# Substitutions in a minibinder against a Chryseobacterium CdiI domain protein

The target was the CdiI immunity protein domain-containing protein from Chryseobacterium.

Target sequence: MSFEKDFPRLVQFFGAYFPDADFEDLTDEEIVSEYVSKHKKYDNYQKIIQLIKDIEKLINNIDYYWEEVGDEANRYFENSQDALKWLNMIKKELEK

Starting binder sequence: SINVDVSLYSEEEQELIADFLLQEIKFFLKQWLKVKRKASPGDKELQEELEILTSIVKTNIEIWRKFTDGKLVNQ

Predicted structure:
């Protein structure tokens, strides 16, 4: 099973938006907040809703995918619970 | 700002180009991270390398967004 095939929108989200946290000394929360602000400005709530649904599906399967989540986001997680906390933060920011 | 005409490509070509760009972003970001770990603030040569890699990654992200974000409700 491949994370990229199972969660293609999350691969794009992690890979293309989170590098700005590294380049600009932004927190991951700030990256997600800027994403939400942009898509709400363009009245594109559908993409936000899809990401929330994808994250919910990933959370339900986090024991299987947590290492790949870290690889795709270039973040270190010690275990699946660490990744779960990170994903719950992202979901909370997307829901604002 | 990068001048790319997405309409020159079919929908299938746009998807292939976006996937290629995402793989380029991943590759160069990993190189950036390797250099970042080695680069002290006073190492001008490695700091210049970081600037080059940052520009490459940002450029690929900007082009990627034209192929993907152009499908947002900006229309």
């Amino acid at each position: 099973m491949s994370f990229e095939k199972d969660f293609p929108r999350l691969v794009q989200f992690f890979g293309a938006y989170f590098p700005d946290a590294d380049f600009e000394d932004l927190t991951d929360e700030e990256i997600v907040s800027e994403y939400v602000s942009k898509h709400k400005k363009y009245d594109n709530y559908q993409k936000i809703i899809q990401l929330i649904k994808d994250i919910e599906k990933l959370i339900n399967n986090i024991d299987y995918y947590w290492e790949e989540v870290g690889d795709e986001a270039n973040r270190y997680f010690e275990n699946s619970q660490d990744a779960l906390k990170w994903l719950n933060m992202i979901k909370k920011e997307l829901e604002k | 700002s990068i001048n790319v005409d997405v309409s020159l490509y079919s929908e299938e070509e746009q998807e292939l180009i976006a996937d290629f760009l995402l793989q380029e972003i991943k590759f160069f970001l990993k190189q950036w991270l390797k250099v970042k770990r080695k680069a002290s603030p006073g190492d001008k040569e490695l700091q210049e390398e970081l600037e080059i890699l940052t520009s490459i990654v940002k450029t690929n992200i900007e082009i990627w967004r034209k192929f993907t974000d152009g499908k947002l409700v900006n229309q």

All structures and effects on binding were computed, and none was measured experimentally.

## 1. W64F

In the starting binder, W64 on helix 2 lay against target Q12, A16 and Y17. Phenylalanine strengthened the modelled interaction, and this mutant became the parent, the best design so far and the basis for comparison. F64 kept the Q12 and A16 contacts, while binder I61 and R65 also reached A16. The smaller ring may have let the helix sit closer.

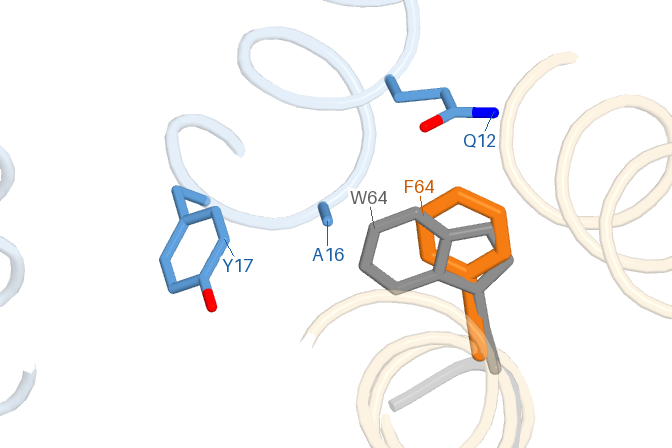
W64F beside target Q12, A16 and Y17, with the old side chain gray, the new one orange and target residues blue. Here and below, any dashes link polar atoms that lie close in one sampled model; only those that persist from model to model count as bonds in the text.

## 2. D69E

Binder loop residue D69, hydrogen-bonded to target Y17, was lengthened to glutamate. The predicted effect was neutral, and the parent was kept. E69 only grazed target Y17, Y35, H39 and K47, suggesting that the hydrogen bond was dispensable when an acidic group remained.

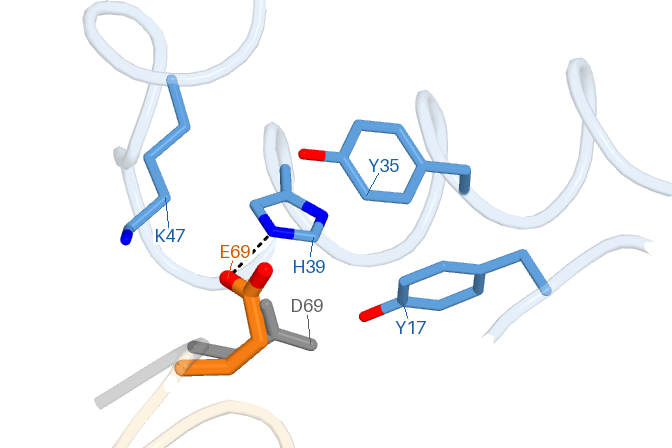
D69E with target Y17, Y35, H39 and K47.

## 3. D69L

Leucine replaced the same aspartate, the hydrogen-bond partner of target Y17. The modelled interaction weakened, so D69 stayed. Although L69 rested against Y17, a hydrophobic group probably suited these polar, partly basic surroundings less well than either acid.

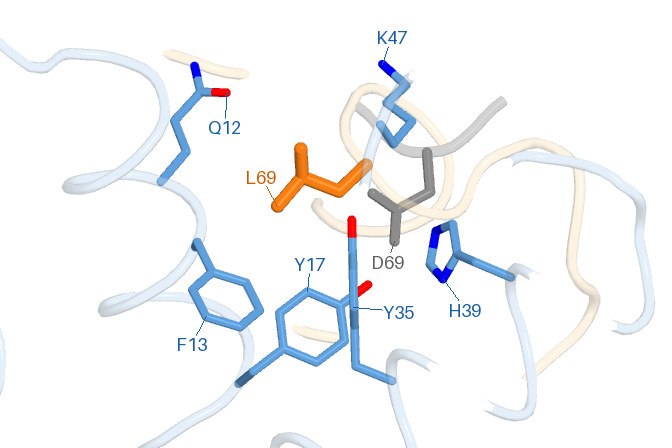
D69L among target residues including Y17, H39 and K47.

## 4. L72A

Binder L72, a loop residue in marginal contact with target Y42 and N44, was shortened to alanine. Predicted binding was essentially unchanged, and the substitution was not adopted. A72 still brushed Y42, and the larger side chain had apparently contributed little.

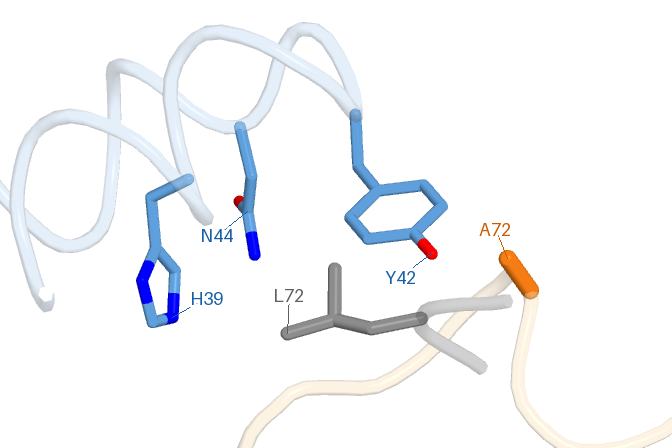
L72A near target H39, Y42 and N44.

## 5. F64Y

This substitution added a hydroxyl to binder F64, which contacted target Q12 and A16. Its predicted effect was negative, and phenylalanine was retained. Y64 touched the same residues, so the contacts did not explain the loss; partial burial of the hydroxyl was one possible cost.

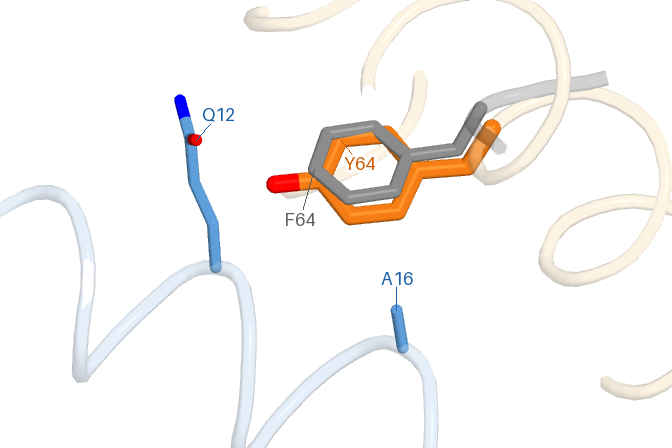
F64Y beside target Q12 and A16.

## 6. I61R

On binder helix 2, I61 sat against target A16 and P19. With arginine there, the modelled interaction became much weaker, and the parent stood. The mutant could not be placed reliably on the target. A long, charged side chain may have been hard to accommodate against these small nonpolar residues.

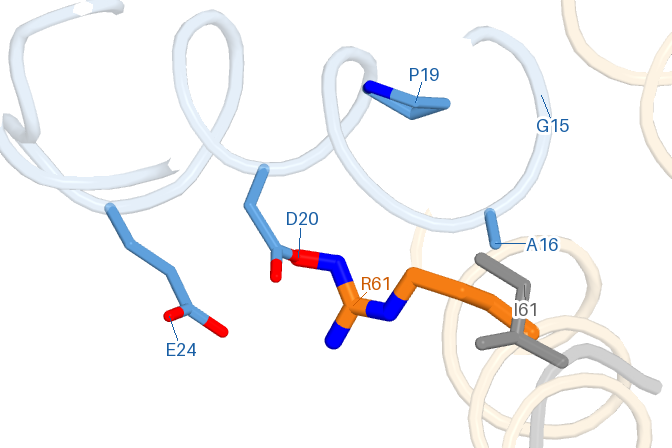
I61R with target G15, A16, P19, D20 and E24.

## 7. L29F, K58L and R65L

Three binder residues changed together. L29 had touched target P19 and F23; K58 had touched F23 and paired with E24; and R65 had contacted A16 and Y17, hydrogen-bonding to the A16 backbone and pairing with D20. The predicted effect was strongly negative, and the set was discarded. No dependable binding geometry emerged. Removing the positive charges facing target D20 and E24 was a plausible cause, although this mutant isolated no single substitution.

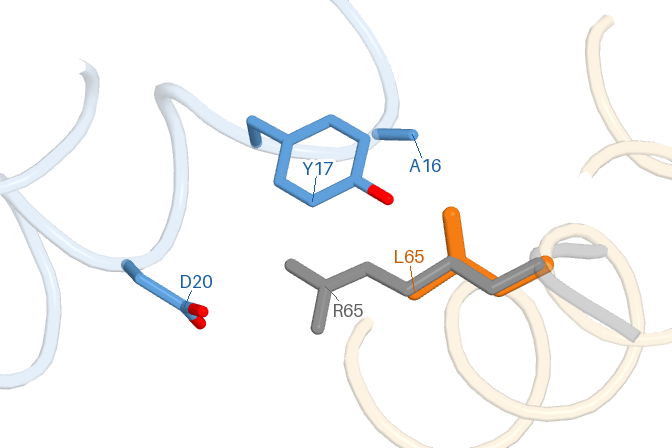
R65L near target A16, Y17 and D20, with the mutant superimposed on the parent's pose.

## 8. I61Q

Glutamine was placed at binder position 61, where isoleucine met target A16 and P19. The modelled interaction grew stronger, making this the new parent. Q61 stayed against P19 and hydrogen-bonded to the A16 backbone. Binder T68 reached target Q12, while binder R65 lost its salt bridge to target D20 and approached the like-charged target K38. Unlike arginine, glutamine probably supplied a hydrogen bond without excess bulk or charge.

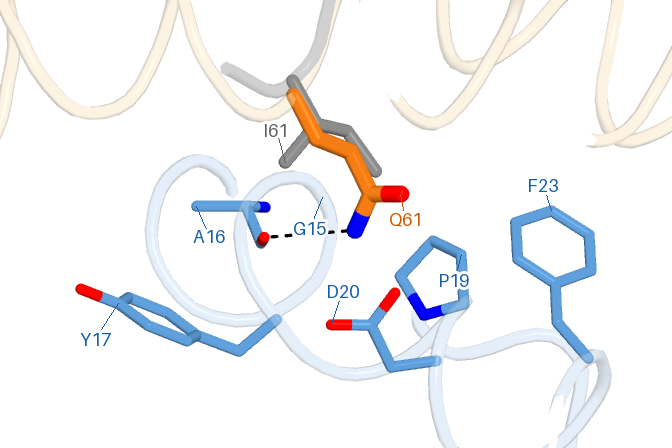
I61Q with target residues including A16, P19 and D20.

## 9. R65L

Binder R65, which lay along target A16 and Y17 and hydrogen-bonded to the A16 backbone, was now changed to leucine alone. The predicted effect was negative, so the parent was unchanged. L65 kept only the Y17 contact, and binder Q61 and T68 lost their packing against target P19 and Q12, respectively. This position appeared to favor a long, basic side chain.

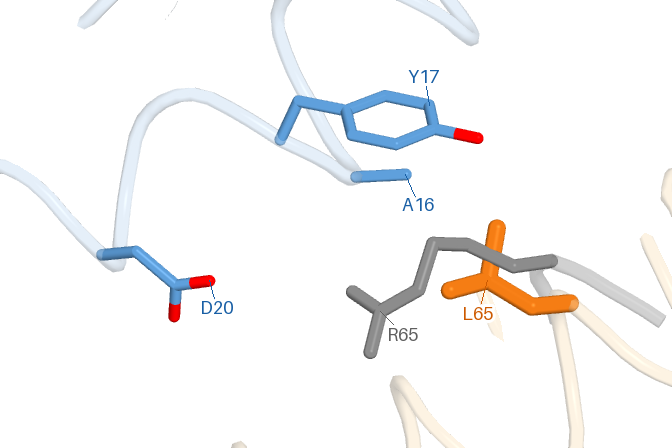
R65L beside target A16, Y17 and D20.

## 10. I25V

On binder helix 1, I25 covered target G15. Trimming it to valine weakened the modelled interaction, and isoleucine was kept. V25 only skimmed target G15 and P19. Because glycine has no side chain, the binder probably had to supply the bulk needed for close contact.

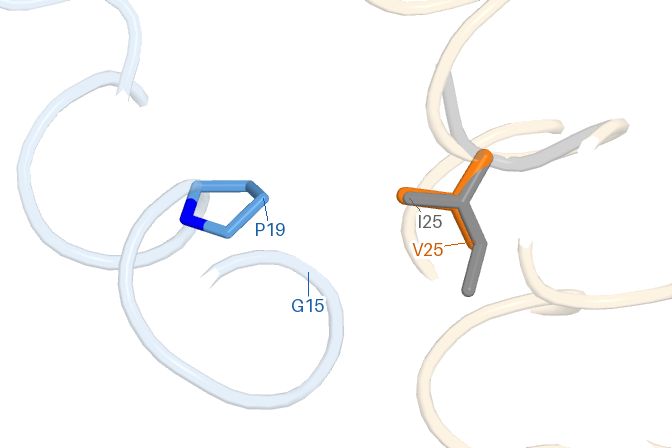
I25V opposite target G15 and P19.

## 11. Q75H

The binder's terminal Q75, lightly touching target Y42, became histidine. There was no appreciable predicted effect, and the parent was retained. H75 made no persistent target contact, consistent with a loosely engaged tail.

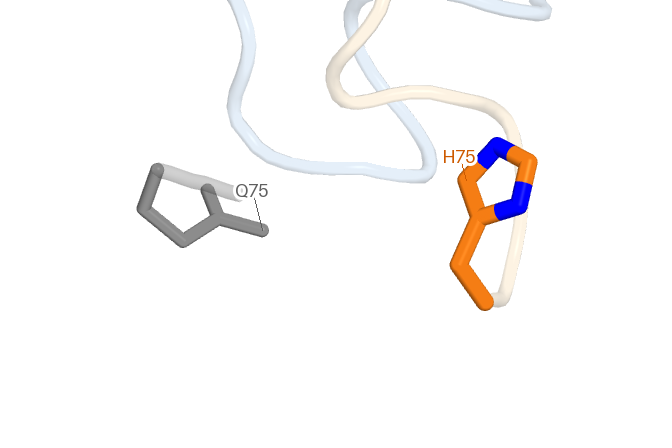
Q75H with the parent overlaid on the mutant's pose and no target residue near enough to draw.

## 12. I25S

Serine replaced binder I25 over target G15. The modelled interaction was far weaker, and the mutant was set aside. S25 scarcely reached G15, although binder Q61 gained a hydrogen bond to that residue's backbone. Together with valine, this suggested a penalty that grew as position 25 became smaller and more polar.

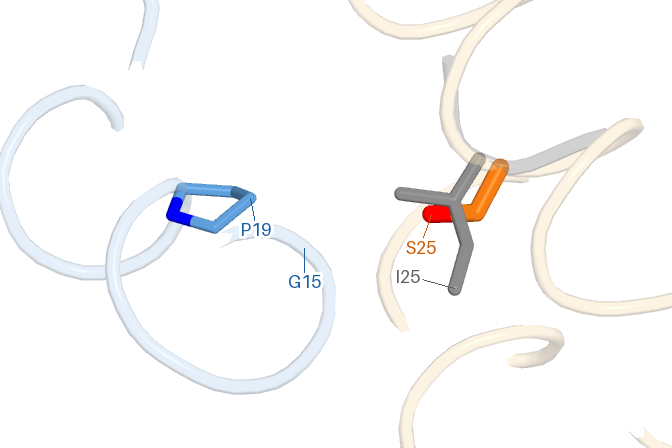
I25S opposite target G15 and P19.

## 13. L29F

Binder L29, on helix 1 against target P19 and F23, was changed to phenylalanine alone. The predicted effect was positive, and the substitution was carried forward. F29 kept those contacts and added target D22 and N74, while binder L22 settled against target V11, Q12 and G15. The ring probably filled this surface more completely, which pointed to the accompanying substitutions as the likelier problem in mutant 7.

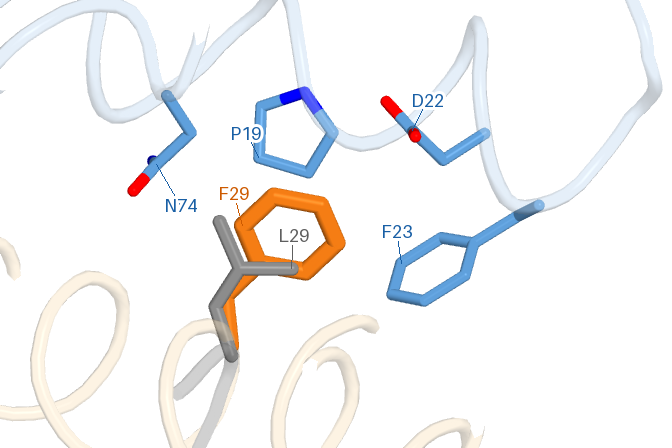
L29F among target P19, D22, F23 and N74.

## 14. F29R, V57Y and V73W

Before these substitutions, binder F29 contacted target P19, D22, F23 and N74, binder V57 leaned on F23, and binder V73 had no stable target partner. The combination greatly weakened the modelled interaction and was dropped. Its pose was too uncertain to assign contacts. Added charge and bulk around target F23 may have disrupted packing, but the individual effects could not be separated.

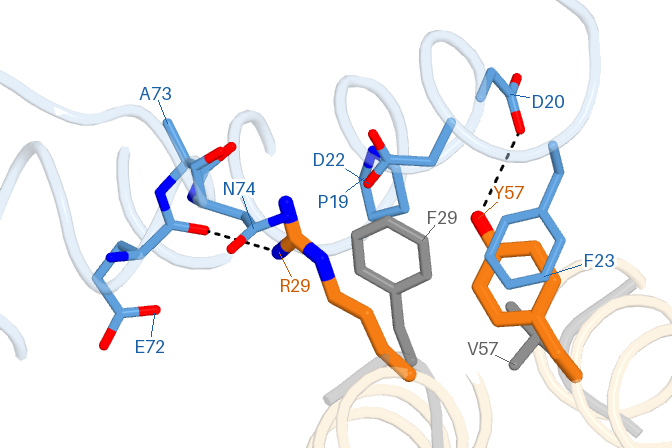
F29R and V57Y with target residues including P19, D22, F23 and N74.

## 15. T54K, Q61I and R65K

These substitutions all lay on binder helix 2. T54 had touched target F23; Q61 had hydrogen-bonded to target D20 and the A16 backbone; and R65 had engaged that backbone, Y17 and D20. The modelled interaction became stronger, and the mutant replaced the parent. K54 lay against F23, I61 against A16 and P19, and K65 against Y17. Nonpolar packing may have outweighed the lost polar bonds, though no substitution could be credited alone.

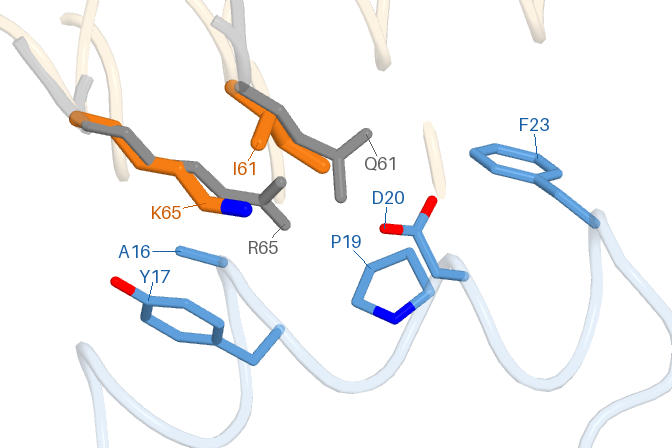
Q61I and R65K with target A16, Y17, P19, D20 and F23.

## 16. K58R

Arginine replaced binder K58, which rested on target F23 and formed a salt bridge with E24. The predicted effect was neutral, so lysine stayed. R58 preserved both contacts and also paired with target D20. The extra salt bridge perhaps did little more than repay the cost of displacing water.

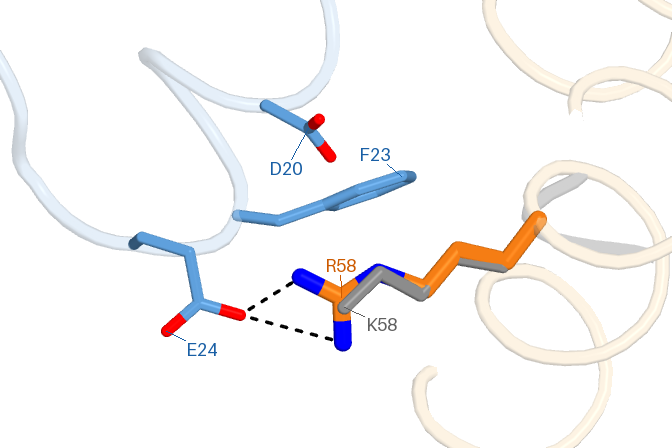
K58R beside target D20, F23 and E24.

## 17. F29D, K71M and V73G

This mutant altered binder F29, which touched target P19, D22, F23 and N74, and binder loop residues K71 and V73, which lacked lasting target contacts. The modelled interaction stayed about as strong, and the parent was kept. D29 packed only against P19 and sat near the like-charged D22. However, M71 reached target R9, and the backbones of binder G73 and K26 hydrogen-bonded to target H39 and N74, respectively. These gains may have offset the loss of the ring.

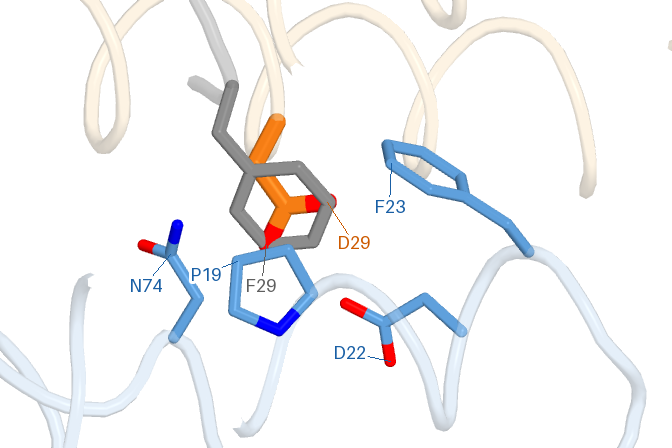
F29D among target P19, D22, F23 and N74.

## Final design and interface preferences

Mutant 15 was the best design overall. It differed from the start by L29F, T54K, W64F and R65K, and had a confidently modelled interface and a much stronger predicted interaction.

Final binder sequence: SINVDVSLYSEEEQELIADFLLQEIKFFFKQWLKVKRKASPGDKELQEELEILKSIVKTNIEIFKKFTDGKLVNQ

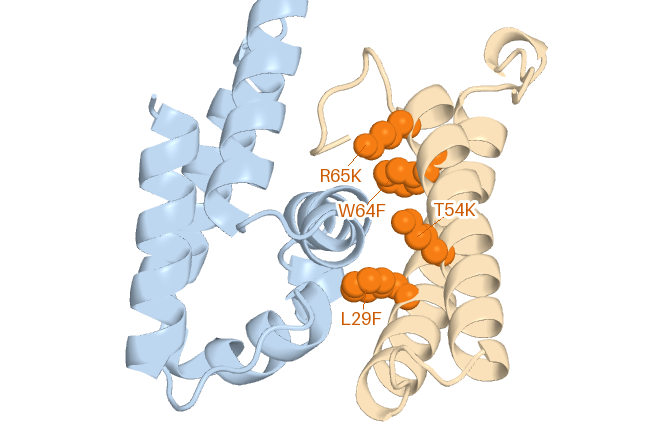
The final complex, with the target pale blue, the binder pale orange and side chains that differ from the start as orange spheres.

The predictions favored close, largely nonpolar coverage of target G15, A16, P19 and F23. On binder helix 1, this meant isoleucine at 25 and phenylalanine at 29, with W32 also meeting F23. On helix 2, positions 54, 57 and 58 gathered around F23, and phenylalanine at 64 was preferred to tryptophan or tyrosine. Glutamine outperformed isoleucine at 61 as a single substitution, although the best design combined I61 with K54 and K65.

Around this core, the predictions favored long, basic side chains at binder positions 58, facing target E24, and 65, along target Y17, and accepted either acid at 69. Single substitutions at 72 and 75 made little difference. They disfavored smaller residues at 25, arginine at 61, leucine at 65 or 69, and the combination of F29R, V57Y and V73W.